# Substitutions in an antibody Fv against an NlpC/P60 domain-containing protein

The target's first residue, a methionine, lay within the binding site, beside a short helix and a patch of strands and loops. The target was an NlpC/P60 domain-containing protein from Arcobacteraceae, possibly a single domain of it, and the binder was an antibody Fv. All structures were predicted, and the binding outcomes came from computed assessments of their interfaces rather than from measurement.

Target sequence: MISRFIGIPFVSKGRTFRGCDCYGLVKLYYKEVLNIEIPETVITAEQPRRTFANYLNEISKNWTSTVPSKNAVVAMAVNAEHPTLITHFAVMIDDKRFIDTRENMSSYLTSINDEKIKNQIKGFYKWQH

Starting Fv: VH: QVQLVQSGAEVKKPGASVKVSCRASGYTFTEYYIHWVRQAPGQGLEWMGWSNPYSGNTNYTQKFQGRVTLTTDTSINTAYMELSRLRPDDTAVYYCARFVTGEEGLLGFDPWGQGTLVTVSS VL: QSVLTQPPSASGSPGQSVTISCTGTSNFDISNLDVSWYQHHPGKAPKLMIYEDSKRPSGVPDRFSGSKSGNTASLTVSGLQAEDEADYYCNSIGEHNKFVFGGGTKLTVL

The two are predicted to dock like this:
Amino acid sequence: MISRFIGIPFVSKGRTFRGCDCYGLVKLYYKEVLNIEIPETVITAEQPRRTFANYLNEISKNWTSTVPSKNAVVAMAVNAEHPTLITHFAVMIDDKRFIDTRENMSSYLTSINDEKIKNQIKGFYKWQH
Amino acid sequence: QVQLVQSGAEVKKPGASVKVSCRASGYTFTEYYIHWVRQAPGQGLEWMGWSNPYSGNTNYTQKFQGRVTLTTDTSINTAYMELSRLRPDDTAVYYCARFVTGEEGLLGFDPWGQGTLVTVSS
Amino acid sequence: QSVLTQPPSASGSPGQSVTISCTGTSNFDISNLDVSWYQHHPGKAPKLMIYEDSKRPSGVPDRFSGSKSGNTASLTVSGLQAEDEADYYCNSIGEHNKFVFGGGTKLTVL
Repeated sequence: MISRFIGIPFVSKGRTFRGCDCYGLVKLYYKEVLNIEIPETVITAEQPRRTFANYLNEISKNWTSTVPSKNAVVAMAVNAEHPTLITHFAVMIDDKRFIDTRENMSSYLTSINDEKIKNQIKGFYKWQH
Repeated sequence: QVQLVQSGAEVKKPGASVKVSCRASGYTFTEYYIHWVRQAPGQGLEWMGWSNPYSGNTNYTQKFQGRVTLTTDTSINTAYMELSRLRPDDTAVYYCARFVTGEEGLLGFDPWGQGTLVTVSS
Repeated sequence: QSVLTQPPSASGSPGQSVTISCTGTSNFDISNLDVSWYQHHPGKAPKLMIYEDSKRPSGVPDRFSGSKSGNTASLTVSGLQAEDEADYYCNSIGEHNKFVFGGGTKLTVL
């Protein structure tokens, strides 16, 4: 099943296997793998402060901080102009690897130890309902 | 009938370049990546890389760094693999293949082209 | 060599079952990845036989079955027929959407 989430084109606000953004990828994974409907909210690189506020609200309601583990959501700060704001999300497939997507790319598999990515990772979260 | 039809066999000298074409039909060319896989005599299948016809993005193994160029021409539904600075150990059959991702769950290389033999000899 | 290890050969008599293994190395764990299997007759294009560890595409006989346990995937060919004599490759996706094939297994029908 993991191959279904690889190679999906990046589409801002996209929510389908024909195109998704980072939050769309997480929602697709949770629906298809876990049968969990994650609430819709504004998560976008174009509105970093709003995205960060929505992130804080969502984790306070529905998620618990955890260690890197299968199905955990990876929370990342990826914007050089806003280096303290968590605005990007991905999903773990085991205790070392996660599926990510970025603008101008398709979804791909990477490691929490990747030198280009590891300093962007700020936390891991597990659904609590 | 989804098909990939490749260009014909090539004989090259060491140091030359080869450009293999792969013409797609029977599906929307820009919706799927085209991959390139080769098999040298007595060896297994070796993945070389992919190209995305929609974006023009490519990826390939580090083994072919600086020698492989993967391109597409969407006006004629054709993918190309160009390999430069050929060596005798580049002698192989070169395949193109479509990688299928879909809501119906078929996730693999399907179809494959018929293969193109490239022989590199002095 | 490949991060997916297959035996170089396997054999069986008509009507028997043969199982071909594909094991990830210490640096390439396949337990949570999808494994596909390809049949390759010399002079022909490879053919997809199994995807997502155990699923068959339309047109592949049910005597071909796939499974995975931990870091090892398996292809089983039951009711072995002469036409099954071919090379068999496992395949998986790695980091940054790079693919890898196993070294291949030559299946001989005796």

Residues were numbered sequentially along each chain, not by an antibody convention. Each mutant was compared with the parent sequence, meaning the best design up to that point.

## Heavy-chain loops and light-chain CDR3

Heavy-chain Y33T was predicted to make the Fv bind far worse. In CDR1, Tyr33 had hydrogen-bonded to target Ser106, and the mutant gave no reliable model of the complex. Threonine probably lacked the reach and bulk of the phenolic ring.

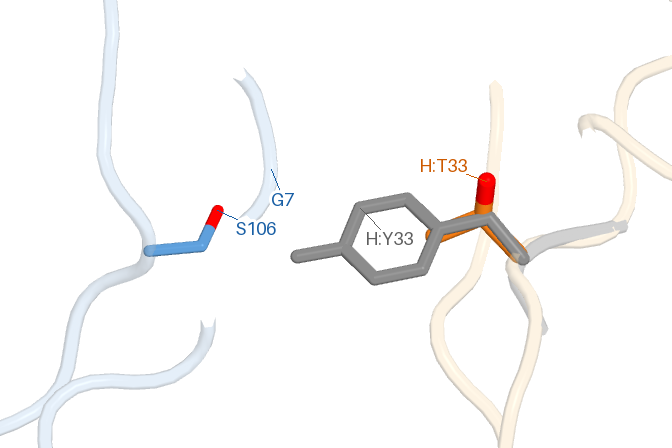
Heavy-chain Y33T near target Gly7 and Ser106, with the old side chain gray, the new one orange and target residues blue. The close-ups each come from a single predicted structure, whose polar contacts are dashed; the text follows the consensus of the predictions, so the two can differ.

Against the parent sequence, heavy-chain E103L with light-chain I93T likely lost heavily on binding. Heavy-chain Glu103 had only grazed target Arg4 and Phe17, while light-chain Ile93 had packed against target Ile6. No dependable pose emerged. A smaller, polar threonine may have weakened that hydrophobic contact, although neither substitution was tested alone.

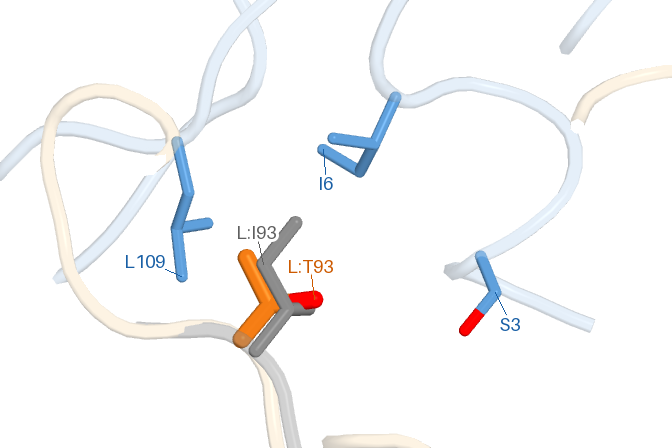
Light-chain I93T near target Ser3, Ile6 and Leu109.

With heavy-chain L107H and light-chain N97Y, the Fv held the target about as firmly in the model. The histidine kept leucine's contact with target Arg4 but not Ser3. The tyrosine packed against target Ile6 and Gly7, giving up asparagine's hydrogen bond to the Ser107 backbone and its contact with Tyr108. New bonds from heavy-chain Thr101 to the backbone of target Ser3 and Ile6 may have compensated. The parent sequence was retained.

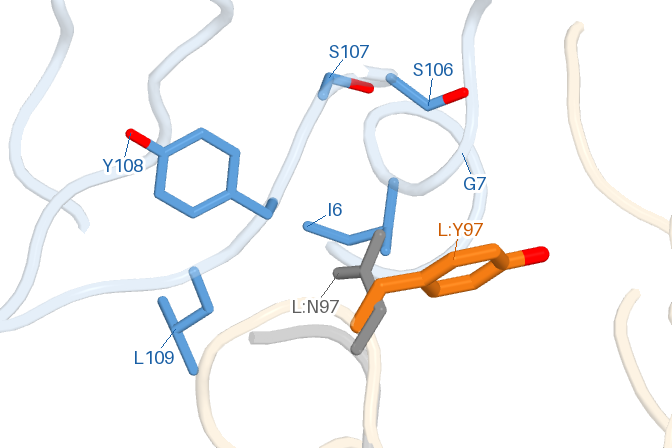
Light-chain N97Y near target Ile6, Gly7, Ser107 and Tyr108.

Introducing heavy-chain N57M left predicted binding essentially intact. The CDR2 asparagine had just brushed target Asn104, whereas the longer methionine lay against both Asn104 and Met105. This extra packing brought no evident benefit and was not carried forward.

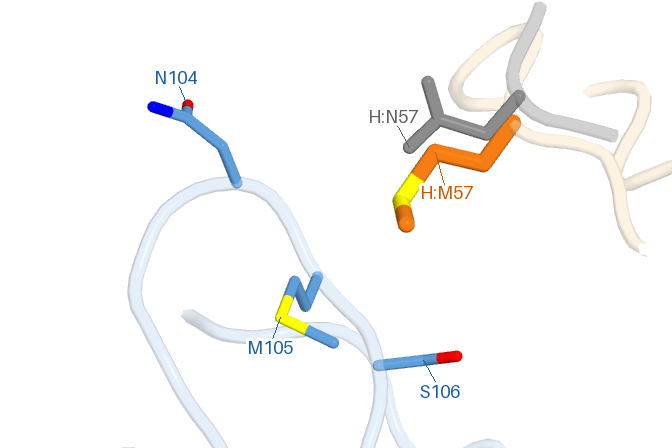
Heavy-chain N57M near target Asn104, Met105 and Ser106.

Heavy-chain F99S and V100K together made the Fv bind better by prediction, and this mutant became the parent sequence. Neither CDR3 position touched the target consistently before or after, so the effect was probably indirect, perhaps through loop shape. Light-chain Asn32 and Asn97 gained hydrogen bonds to the backbone of target Ile93 and Leu109, respectively. Heavy-chain Tyr33 lost its bond to target Ser106, suggesting that this bond was not essential.

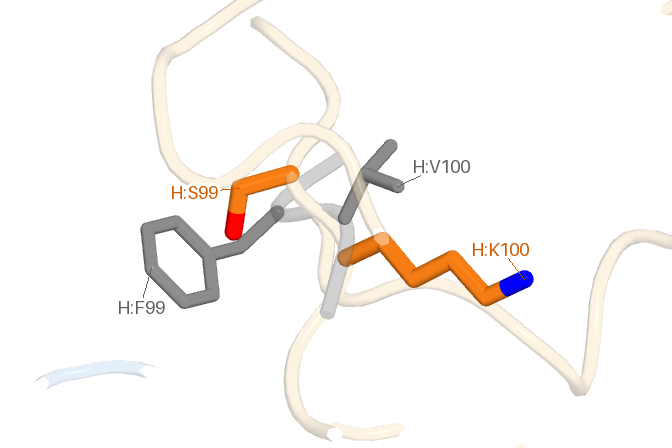
Heavy-chain F99S and V100K, with no target residue close enough to be drawn.

Heavy-chain T101N, combined with light-chain D29S and G94R, likely won on binding, and all three were carried forward. The asparagine hydrogen-bonded to the backbone of target Gly7, where threonine had only packed against Ile6 and Gly7. Light-chain position 29 kept its backbone bond to target Arg97, and position 94 still only skimmed target Leu109. Heavy-chain Leu107 lost contact with target Ser3, as did light-chain His96 with target Tyr108. The gain could not be assigned to one substitution.

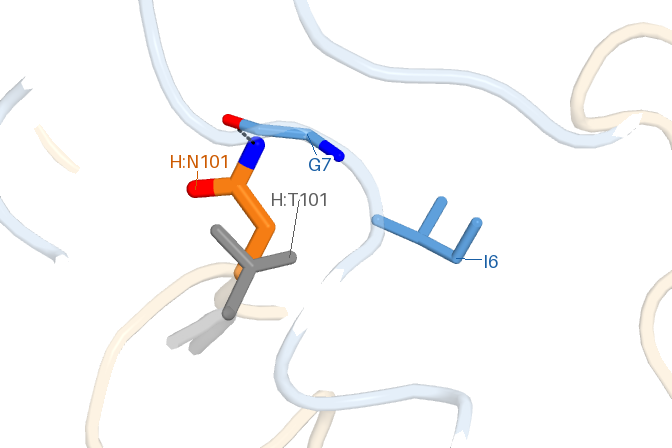
Heavy-chain T101N near target Ile6 and Gly7.

## Light-chain CDR1 and the loops facing the target's N-terminal segment

With heavy-chain N101E and light-chain L33F, the Fv was expected to hold the target far less firmly. Heavy-chain Asn101 had bonded to the target Gly7 backbone, and light-chain Leu33 had rested against target Ile2 and Arg97. The mutant could not be placed with confidence. A charge beside the target backbone, an ill-fitting ring in place of leucine, or both may have been responsible.

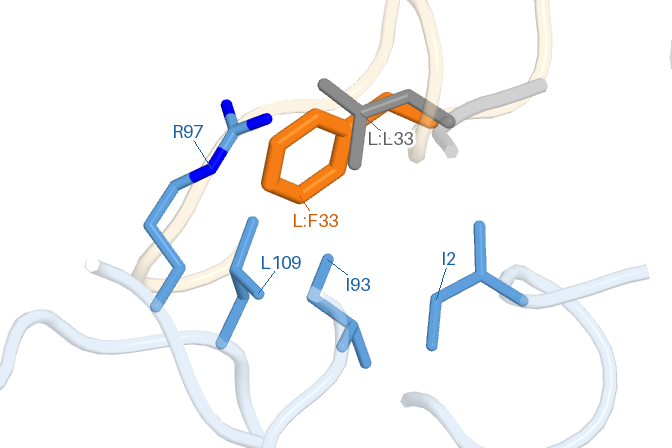
Light-chain L33F near target Ile2, Ile93, Arg97 and Leu109.

Introducing heavy-chain Y33H and light-chain L33Q sharply lowered predicted binding, again leaving no trustworthy pose. Heavy-chain Tyr33 had by then only light contact with target Gly7 and Ser106. Histidine shortened that side chain, while glutamine put a polar amide where leucine had met target Ile2 and Arg97. Either change could have contributed.

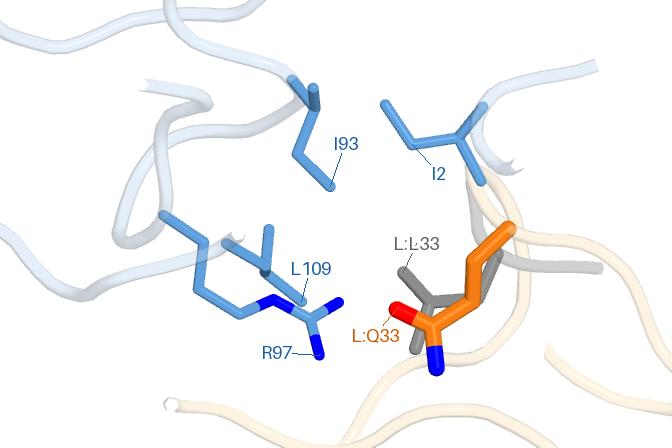
Light-chain L33Q near target Ile2, Ile93, Arg97 and Leu109.

The reversion heavy-chain N101T made the Fv bind no differently, as far as the prediction could tell. Threonine made no lasting target contact, so both the hydrogen bond and the packing at target Gly7 appeared dispensable. Asparagine alone was therefore unlikely to explain the earlier triple mutant's gain, though it stayed in the parent sequence.

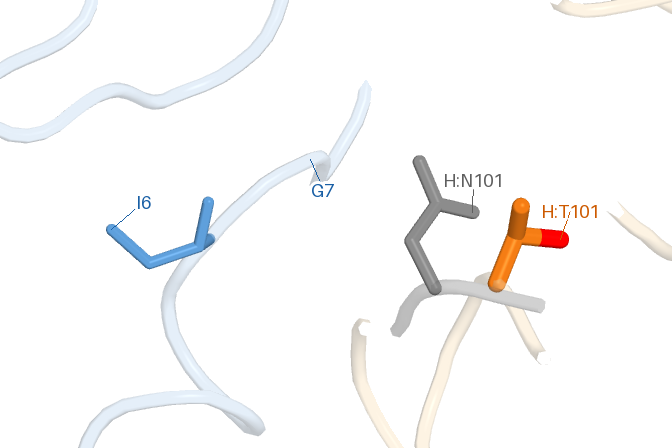
Heavy-chain N101T near target Ile6 and Gly7.

Against the parent sequence, heavy-chain G105N with L106I likely tied on binding and was not kept. The asparagine, like glycine, made only glancing contact with target Ser3 and Arg4. The isoleucine preserved leucine's packing against target Ser3 and added Ile6, consistent with a conservative exchange of aliphatic side chains.

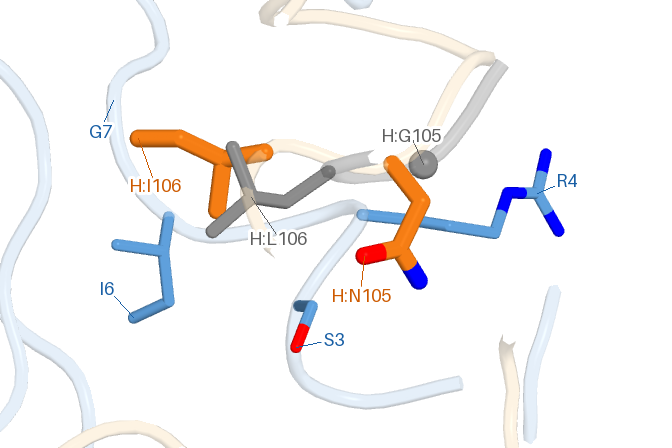
Heavy-chain G105N and L106I near target Ser3, Arg4, Ile6 and Gly7.

With heavy-chain Y33M and light-chain N32P, the modelled Fv held the target less firmly. Methionine lost tyrosine's faint contacts with target Gly7 and Ser106. Proline packed against target Ile93 and Asp94 but could not replace asparagine's hydrogen bonds to Lys70 and the Ile93 backbone. Neighboring light-chain Leu33 also lost contact with target Arg97. These losses offered a plausible explanation, without separating the two substitutions.

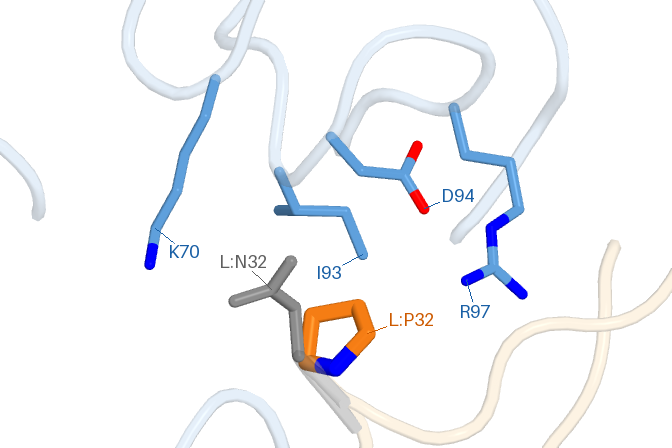
Light-chain N32P near target Lys70, Ile93, Asp94 and Arg97.

Introducing heavy-chain G102L and G105P lowered the computed binding. Both glycines had lightly touched the target's N-terminal segment. The leucine made no persistent contact and the proline only grazed target Ser3, Ile6 and Gly7, although heavy-chain Leu107 regained contact with Ser3. The contacts explained little, but replacing two flexible glycines may have restricted the CDR3 backbone.

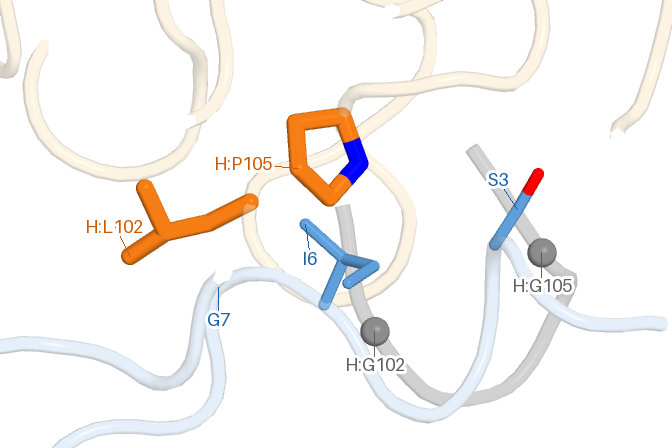
Heavy-chain G102L and G105P near target Ser3, Ile6 and Gly7.

Light-chain D34W with N97H was predicted to make the Fv bind much worse, and no convincing complex formed. Light-chain Asp34 had hydrogen-bonded to target Ser3 and to the backbone of Met1 and Ser3. Light-chain Asn97 had bonded to the backbone of target Ser107 and Leu109 and packed against Ile6 and Tyr108. A carboxylate suits the exposed backbone NH groups at the start of a helix, and tryptophan could not mimic it. That was a plausible cause, but the histidine's share was unknown.

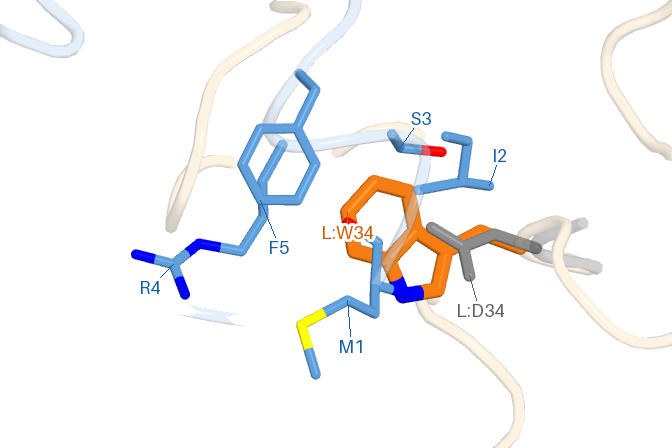
Light-chain D34W near target Met1, Ile2, Ser3 and Arg4.

## The surface around target Arg97 and accompanying heavy-chain positions

Heavy-chain E104I with the reversion light-chain S29D likely won on binding, and the pair entered the parent sequence. The isoleucine just reached target Ser3, where glutamate had made no regular contact. The aspartate kept the backbone bond to target Arg97 but brought a like charge near target Asp94. Heavy-chain Tyr33 packed against target Gly7 and recovered its Ser106 bond, and heavy-chain Asn101 met target Ile8. These gains may have outweighed the loss of heavy-chain Glu103's contact with target Phe17 and light-chain Asn32's bond to target Ile93.

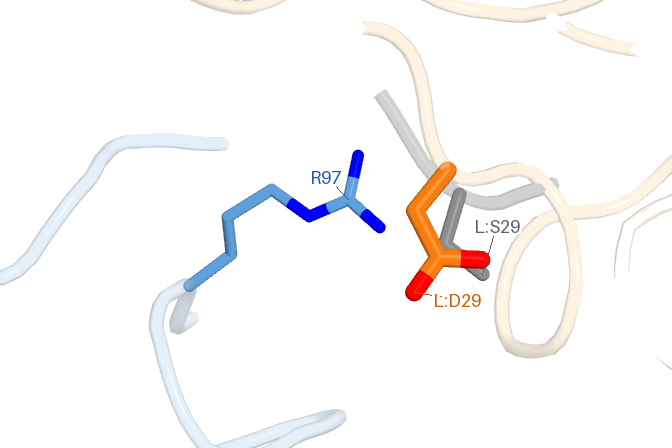
Light-chain S29D near target Arg97.

With heavy-chain N52D and light-chain L33I, the Fv's predicted hold on the target weakened. Heavy-chain position 52 stayed in marginal contact with target Ser106. The isoleucine packed against target Ile2, whereas leucine had packed against Arg97, perhaps reflecting their different branching. Heavy-chain Asn101 switched its hydrogen bond from the backbone of target Phe17 to that of Gly7, and light-chain Glu52 gained a salt bridge to target Arg4. These mixed changes did not identify the cause.

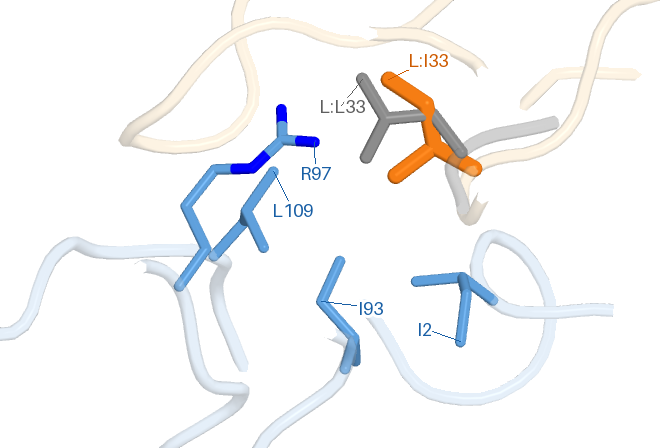
Light-chain L33I near target Ile2, Ile93, Arg97 and Leu109.

Introducing light-chain E95L raised predicted binding, and the substitution was kept. The CDR3 glutamate had packed only against target Thr110, while leucine also reached Arg97 and Leu109. The gain belonged to this single substitution and probably reflected a better nonpolar fit against the leucine and the aliphatic stem of the arginine.

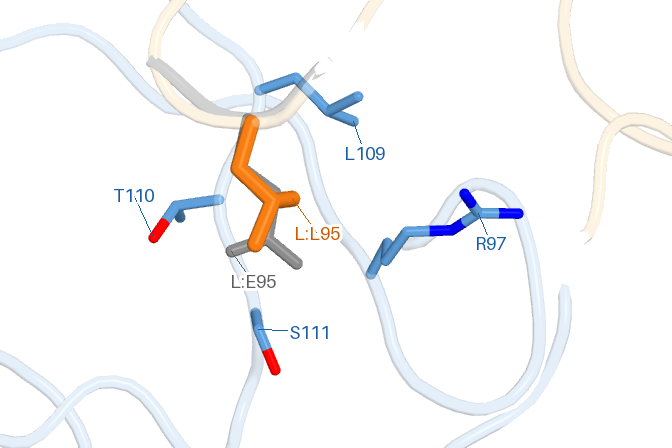
Light-chain E95L near target Arg97, Leu109, Thr110 and Ser111.

## The interface as a whole

The best design overall carried heavy-chain F99S, V100K, T101N and E104I, with light-chain G94R and E95L. It was predicted to bind far better than the starting Fv, through a confidently modelled interface.

Final Fv: VH: QVQLVQSGAEVKKPGASVKVSCRASGYTFTEYYIHWVRQAPGQGLEWMGWSNPYSGNTNYTQKFQGRVTLTTDTSINTAYMELSRLRPDDTAVYYCARSKNGEIGLLGFDPWGQGTLVTVSS VL: QSVLTQPPSASGSPGQSVTISCTGTSNFDISNLDVSWYQHHPGKAPKLMIYEDSKRPSGVPDRFSGSKSGNTASLTVSGLQAEDEADYYCNSIRLHNKFVFGGGTKLTVL

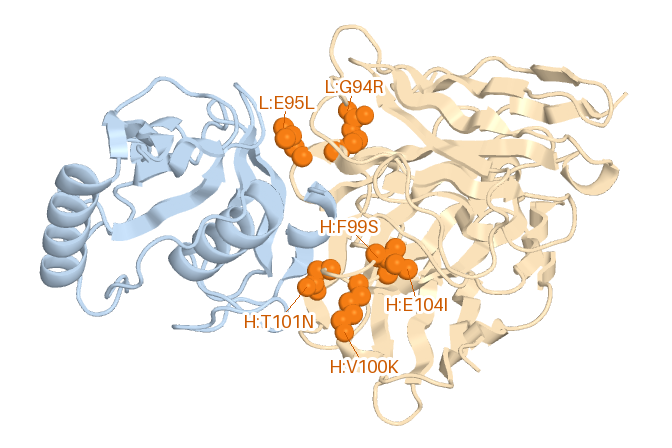
The final complex, with the target pale blue, the Fv pale orange and side chains that differ from the start as orange spheres.

The predictions favored polar partners for the target's exposed backbone. Light-chain Asp34 bonded to target Met1, Ile2 and Ser3, and light-chain His96 and Asn97 engaged the strand from Ser107 to Leu109. Heavy-chain Gly102 and Leu106 used their own backbones to bond to target Arg4 and Ser3. Light-chain Asn32 bonded to target Lys70, and heavy-chain Glu31 paired with target Arg18, although the latter pairing was never probed.

Packing was served by heavy-chain Tyr33 at target Gly7 and by aliphatic light-chain residues: Ile93 at target Ile6, Leu33 at target Arg97, and Leu95 across target Arg97, Leu109 and Thr110. Of the accepted substitutions, only light-chain E95L improved predicted binding in isolation.

The predictions argued against replacing heavy-chain Tyr33 or light-chain Leu33, as every such mutant fell behind. They also disfavored tryptophan at light-chain position 34, proline at light-chain position 32, glutamate at heavy-chain position 101 and exchanging both heavy-chain Gly102 and Gly105. Apart from heavy-chain Y33T, these cautions all rested on paired substitutions.